Fitting a minibinder to a short-chain dehydrogenase

This site on a short-chain dehydrogenase is lined with aromatic and aliphatic side chains, with a few charged and polar groups among them. A binder has to cover that greasy surface while finding partners for any polar atoms it cuts off from water.

The target sequence: MTTSRWTPALLPSLTGKTFVVTGGNAGLGYWAGEFLARRGASVVIAARNRDRAHRAISSIHTRAPRADVRFTELDLADLGSVQTAAEALSNDPIDGLILNAGVLGQSKRSTTKDGFELMFGTNVLGHFALTAQLAPTLLATPGSRVVSLGSIAHRFFELDLDDLQSDDYSSFRTYARSKLAVMLLGFELDRRLQKAEHGTRSIVAHPGFALDGLSAARPDIGSKRSPALVRTGLGAFAQGKDAGALPIVRAAADPLAQGGEYWGPDGWEQLSGNPAVVYARTRSRDIRTASALWNIAETRTGTPFVI

The starting binder, 73 residues long: GMDDMLDWMEKVYKKILGDNDEIDDLIDQMRDHDKMTKKELKKLGDKFKKKFKTKLNIKFGDDVDVDVFSFFL

Predicted starting complex, target first:
Amino acid sequence: MTTSRWTPALLPSLTGKTFVVTGGNAGLGYWAGEFLARRGASVVIAARNRDRAHRAISSIHTRAPRADVRFTELDLADLGSVQTAAEALSNDPIDGLILNAGVLGQSKRSTTKDGFELMFGTNVLGHFALTAQLAPTLLATPGSRVVSLGSIAHRFFELDLDDLQSDDYSSFRTYARSKLAVMLLGFELDRRLQKAEHGTRSIVAHPGFALDGLSAARPDIGSKRSPALVRTGLGAFAQGKDAGALPIVRAAADPLAQGGEYWGPDGWEQLSGNPAVVYARTRSRDIRTASALWNIAETRTGTPFVI
Amino acid sequence: GMDDMLDWMEKVYKKILGDNDEIDDLIDQMRDHDKMTKKELKKLGDKFKKKFKTKLNIKFGDDVDVDVFSFFL
Repeated sequence: MTTSRWTPALLPSLTGKTFVVTGGNAGLGYWAGEFLARRGASVVIAARNRDRAHRAISSIHTRAPRADVRFTELDLADLGSVQTAAEALSNDPIDGLILNAGVLGQSKRSTTKDGFELMFGTNVLGHFALTAQLAPTLLATPGSRVVSLGSIAHRFFELDLDDLQSDDYSSFRTYARSKLAVMLLGFELDRRLQKAEHGTRSIVAHPGFALDGLSAARPDIGSKRSPALVRTGLGAFAQGKDAGALPIVRAAADPLAQGGEYWGPDGWEQLSGNPAVVYARTRSRDIRTASALWNIAETRTGTPFVI
Repeated sequence: GMDDMLDWMEKVYKKILGDNDEIDDLIDQMRDHDKMTKKELKKLGDKFKKKFKTKLNIKFGDDVDVDVFSFFL
């Protein structure tokens, strides 16, 4: 007999705690926000599209009518937008910063407003700059956490420190490298936090193989549930984005989670299963690469990350 | 690298769909990636993505909307 499956109901009350979720209007970010709000948390959806965020807030209120769920505009592909969002968010304590937003599937190389390759600029540099500017608030919040989203993709390609912005562009390789970079910086942040003896932790999580169609229906955000036959067939190998959010939620809010951990599904090839501490490839923990990447991120964003 | 990704994709796709000659052939062609241009490899990848979705629709129904990138969120 397998052990009982973990659910968000096992979390302690999160009343009085505030979580910022980048890309919290859809998919994994939506589910993380809903689960946290249903445990009593205040949730800030930091995202580009106000109308989509409003629909996500309305959807959460259907299940948690009294929850404090708010919107802050954030475009991670625009460092000016990151600065404005960080200023707005710095007025209150942040118990968890969930760096969930991401760009993938770009067939052609394009650049952000600041001249960075789109996936590296958004997934890596935008989140680095946001976190760096929120660091004073995070460090002042006892027990606060930063959760970065990794990916199974981190397994397949090493970083090229001489081409972080993918002048030699390949859609999947560029994405995979951006997620490896996210993980390297997430683990490095925790090492720096521990060295400086701060109480804040940095944790990495990934959703496994998570599909909208296997999720519970959320019509307000445009999420339809697939037919039962499809769900039964794919459920052996995949999970819904509600289940895929569970490693993220555990990393952000479970008292058992510790800095420097990698949370993900515990099943075959980490595609689905119970949210647990799982193996991250050693390339994601390489201190020399992470230190070099940190210095490059500070330089490229013009944002010192003071700890 | 690319070969590690192809090995993993083959393992996973066979677990989901079982053996399939068309998918096997596309993966085998992609194993020659060192002998082709980036444009040629992208075309093979796009063919794989399309065929994988088609085979999922046949096995699990026409309403399956699975993006290959879903493995790697």

Nothing here is measured in a lab; both the structures and the verdict on each change are computed. Each mutant is made from the best design so far, the incumbent, and compared with it. Substitutions are always in the binder, and residues numbered above 73 always belong to the target.

The first mutant is G1D + M2F + F72L + L73N. In the binder, G1 makes a backbone hydrogen bond with F156, while M2 and L73 only graze the target. F72 lies against I152, A153, F156 and F172, its backbone hydrogen-bonded to S151 and Y175. The mutant ranks far worse. The binder shifts, L72 has no lasting contact, and binder W8 loses its hydrogen bond to E269, although N73 gains a backbone bond to S171. Losing the well-surrounded ring at 72 is a likely cause, but it is not tested alone.

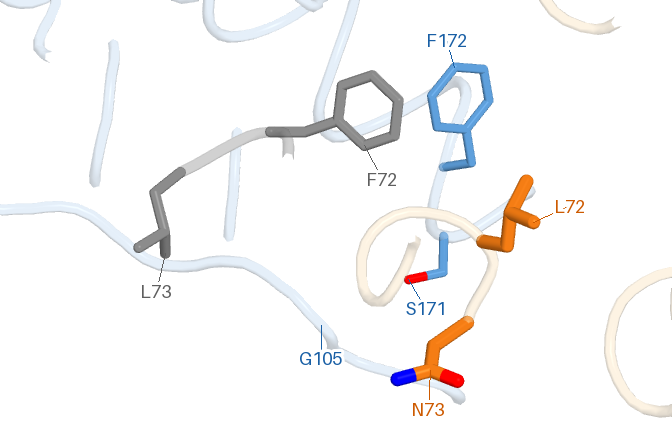
L73N and F72L near target G105, S171 and F172, with the old binder overlaid on the new pose, old side chains gray, new ones orange and target residues blue. The close-ups each come from a single predicted structure, whose polar contacts are dashed; the text goes by what most predictions agree on, which may be fewer bonds.

M2H + I16V changes a methionine that brushes F157 and an isoleucine resting on F237. Predicted binding is reduced. H2 sits more fully against F157 and V16 still reaches F237, while binder D63 leaves P227. The smaller valine may cover its aromatic partner less well, though histidine could also be responsible.

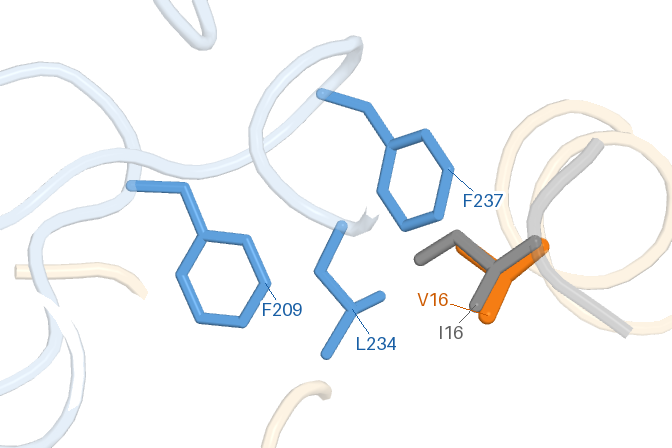
I16V with target F209, L234 and F237.

K15E reverses the charge of a lysine in the first helix that lies across F237 and W268. This is predicted to be severely damaging. Glutamate touches both rings too, and contacts elsewhere rearrange modestly. Charge is the likelier explanation: aromatic faces favor cations over anions, and the acidic E269 adjoins W268.

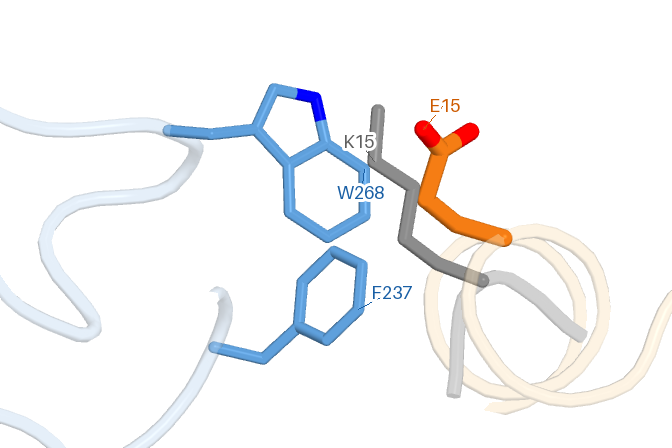
K15E beside target F237 and W268.

D63E lengthens an acidic loop residue that leans on P227. Predicted binding is essentially unchanged. Glutamate keeps both the charge and the proline contact, suggesting there is room for an extra methylene.

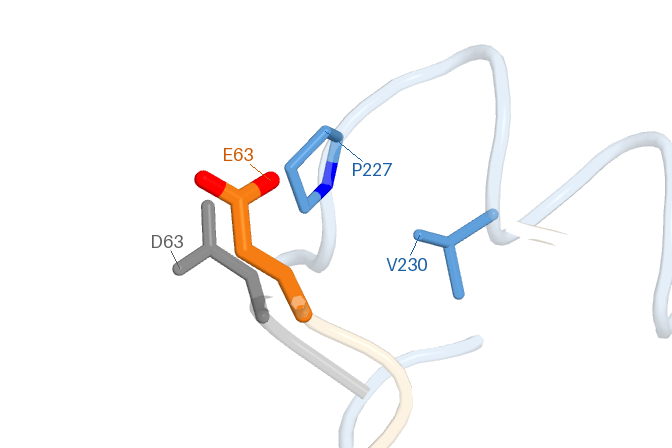
D63E with target P227 and V230.

K15E + F60L pairs the charge reversal over F237 and W268 with a smaller side chain in the third helix, where F60 covers G233 and L234. The result is a much poorer predicted binder. E15 stays on its two rings, and L60 moves to T232. Since K15E is very costly alone, leucine's own effect is unclear.

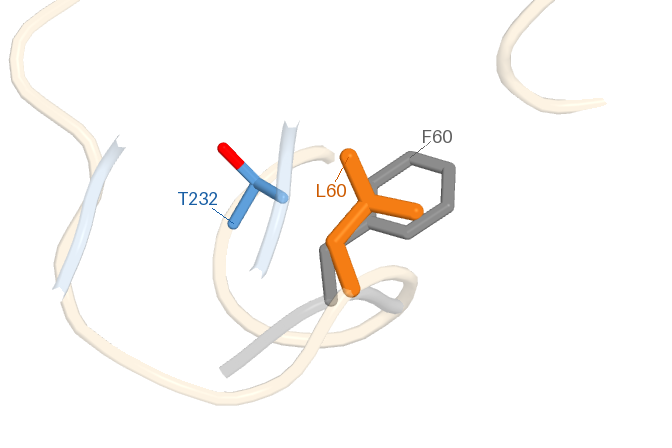
F60L near target T232, with the old binder overlaid on the new pose.

F71L replaces a ring in the fourth helix that rests against F209. The substitution is predicted to be advantageous, and this mutant becomes the incumbent. Leucine touches the same residue, so the contacts do not explain the gain. Perhaps its smaller, branched shape fits more easily.

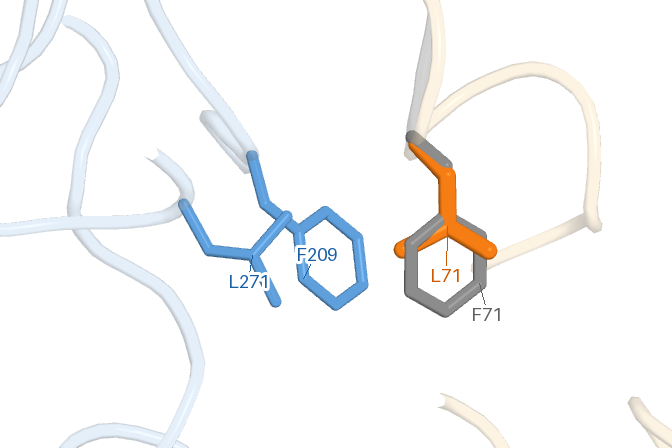
F71L with target F209 and L271.

K15R + S70D alters the lysine on F237 and W268 and a serine touching F209. Predicted binding improves, and both substitutions are carried forward. R15 retains both rings, D70 reaches L211 as well as F209, and binder V64 picks up V230. Arginine's flat, positive tip may suit the aromatic pair, but either substitution could supply the gain.

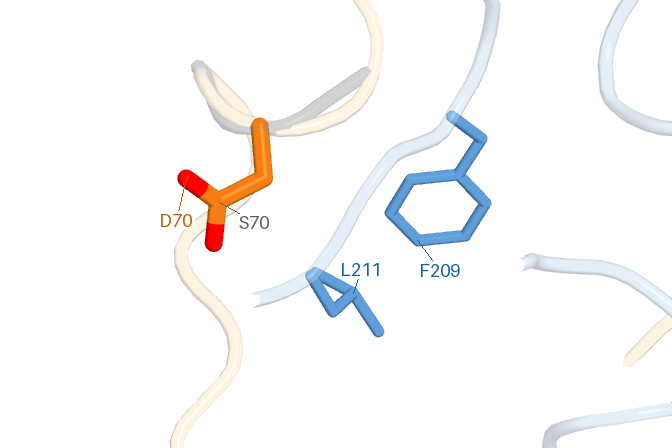
S70D beside target F209 and L211.

M2I + D63V puts branched hydrophobic residues at the light contact with F157 and the loop contact with P227. The pair ranks about level with the incumbent and is not kept. I2 settles on F157 and binder F60 gains F237, but V63 only skims V230, and binder V64 loses V230 and L234. These gains and losses may cancel.

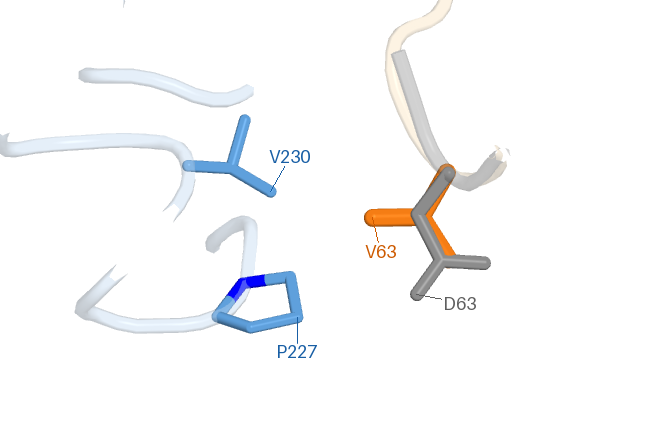
D63V with target P227 and V230.

M2I alone changes just the methionine brushing F157. It is predicted to be tolerated, with no clear gain, so the incumbent stays. Isoleucine again makes fuller contact with F157, which suggests that covering this residue adds little.

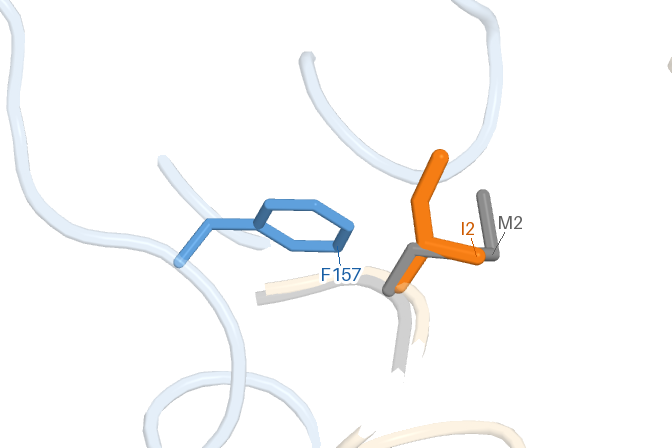
M2I beside target F157.

D4Q + R15F + F60Y + V66H spans several patches. Binder D4 grazes F156, R15 lies on F237 and W268, F60 on G233 and L234, and V66 on F209 and L211. This mutant ranks far worse. The model cannot place it reliably, so there are no new contacts to interpret. Removing the charge at 15, or bringing polar groups to greasy patches at 60 and 66, could contribute.

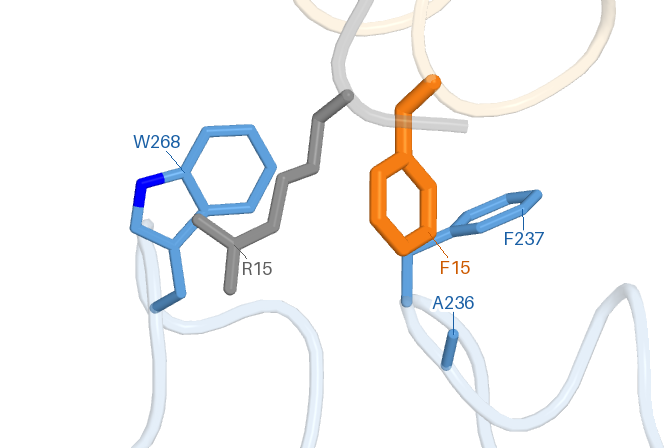
R15F with target A236, F237 and W268.

D63V + V64G + F69M + L73Q reworks the binder's C-terminal stretch. D63 touches P227, V64 touches V230 and L234, and F69 meets L104, G105, F172 and Y175. L73 now rests on A210, with a backbone hydrogen bond to S151. The mutant is a better predicted binder, and all four substitutions are kept.

Q73 lies against target L28 and hydrogen-bonds to K241. V63 takes up L234 as G64 lets go, and M69 retains L104 and F172. Elsewhere in the binder, F60 gains F237, L71 gains L271 and V66 loses F209. An amide partner for the lysine and a more flexible loop are plausible benefits, though neither is isolated.

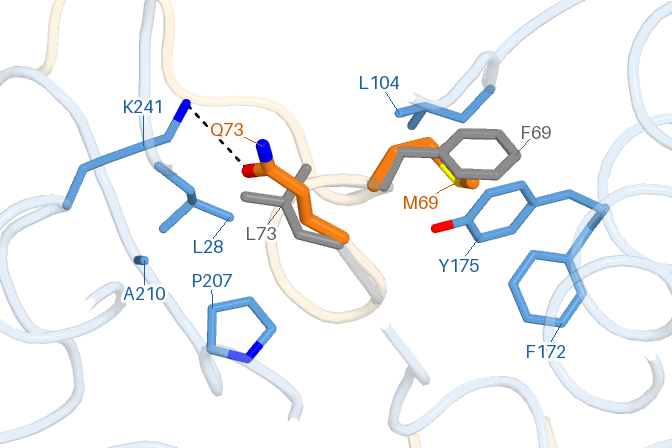
L73Q and F69M among target L28, L104, F172, Y175, P207, A210 and K241.

M5E + K38R + L71I + Q73Y changes the methionine on F156 and F172, the lysine paired with D168, the leucine on F209 and L271, and the glutamine bonded to K241. Predicted binding falls sharply. E5 remains against both rings, probably a costly place for a charge. R38 keeps the salt bridge but sits near the like-charged R173. I71 loses L271, and Y73 gives up the K241 bond while moving to L104 and Y175. Any of these could contribute.

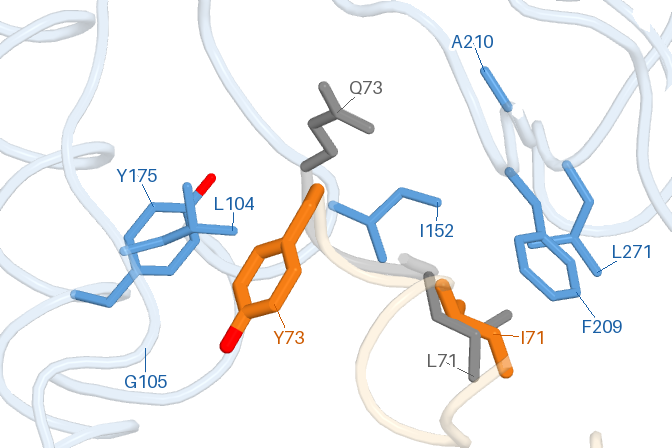
Q73Y and L71I among target L104, G105, I152, Y175, F209, A210 and L271.

F60I + D62N + V66E + D70E starts from F60 covering G233, L234 and F237, D62 skimming P227 and V230, V66 on L211, and D70 on F209 and L211. The combination is predicted to be highly damaging. I60 now meets L214, V230 and L234, with a backbone bond to S226, while N62 and E66 make only glancing contacts. E70 moves to L104 and forms a salt bridge with K241. The new polar bonds apparently cannot offset the disturbed hydrophobic packing.

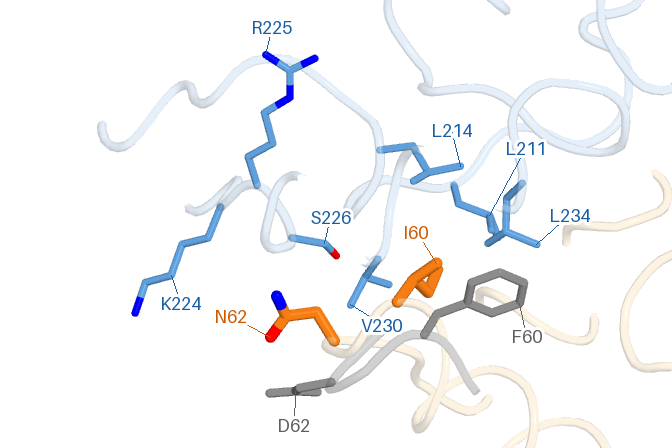
F60I and D62N near target L211, L214, K224, R225, S226, V230 and L234, with the old binder overlaid on the new pose.

K11Q + V66L changes a lysine that lies along W268 and forms a salt bridge with E269, together with the valine on L211. It ranks far below the incumbent. Q11 keeps W268 but offers E269 only a neutral hydrogen bond, and L66 merely brushes its neighbors. Binder residues 60, 63 and 69 also lose contacts. Both the lost charge pair and a poor fit for leucine are possible causes.

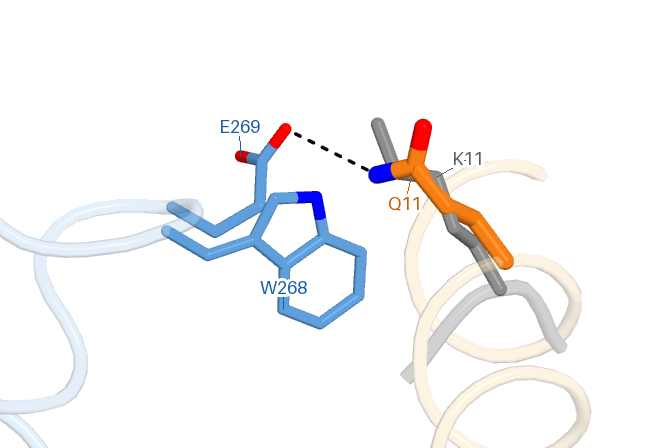
K11Q beside target W268 and E269.

The best design carries K15R + D63V + V64G + F69M + S70D + F71L + L73Q. It ranks far better than the start, and its interface is predicted with confidence.

Its sequence: GMDDMLDWMEKVYKRILGDNDEIDDLIDQMRDHDKMTKKELKKLGDKFKKKFKTKLNIKFGDVGDVDVMDLFQ

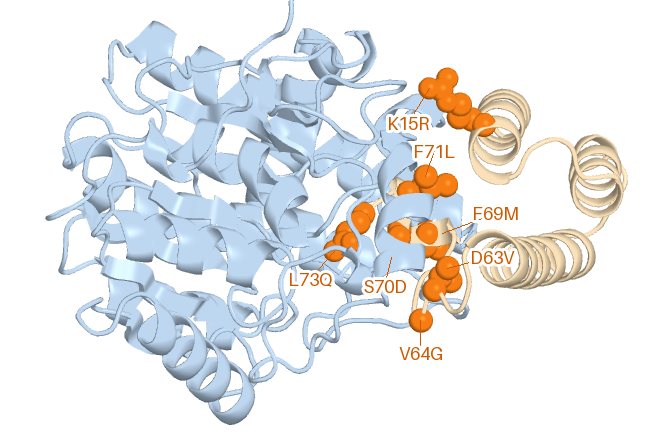
The whole final complex, with the target pale blue, the binder pale orange and side chains that differ from the start as orange spheres.

The predictions favor a first helix that combines hydrophobic cover with positive charge. Binder M5 and W8 cover the patch around F156, while V12 and I16 meet W268 and F237. K11 pairs with E269, and position 15 suits arginine or lysine. Farther along, K38 pairs with D168.

In the binder's C-terminal part, they favor phenylalanine at 60 and 72, valine at 66, and leucine over phenylalanine at 71. Aspartate at 70 and a glutamine at 73 that can reach K241 also belong to better-ranked mutants. Of these preferences, only the one at 71 is tested alone. Positions 2 and 63 appear more permissive.

The clearest thing to avoid is glutamate at 15. The combined mutants also caution against acids at 5 and 66, removing the charge at 11, and replacing the rings at 60 and 72 with smaller side chains.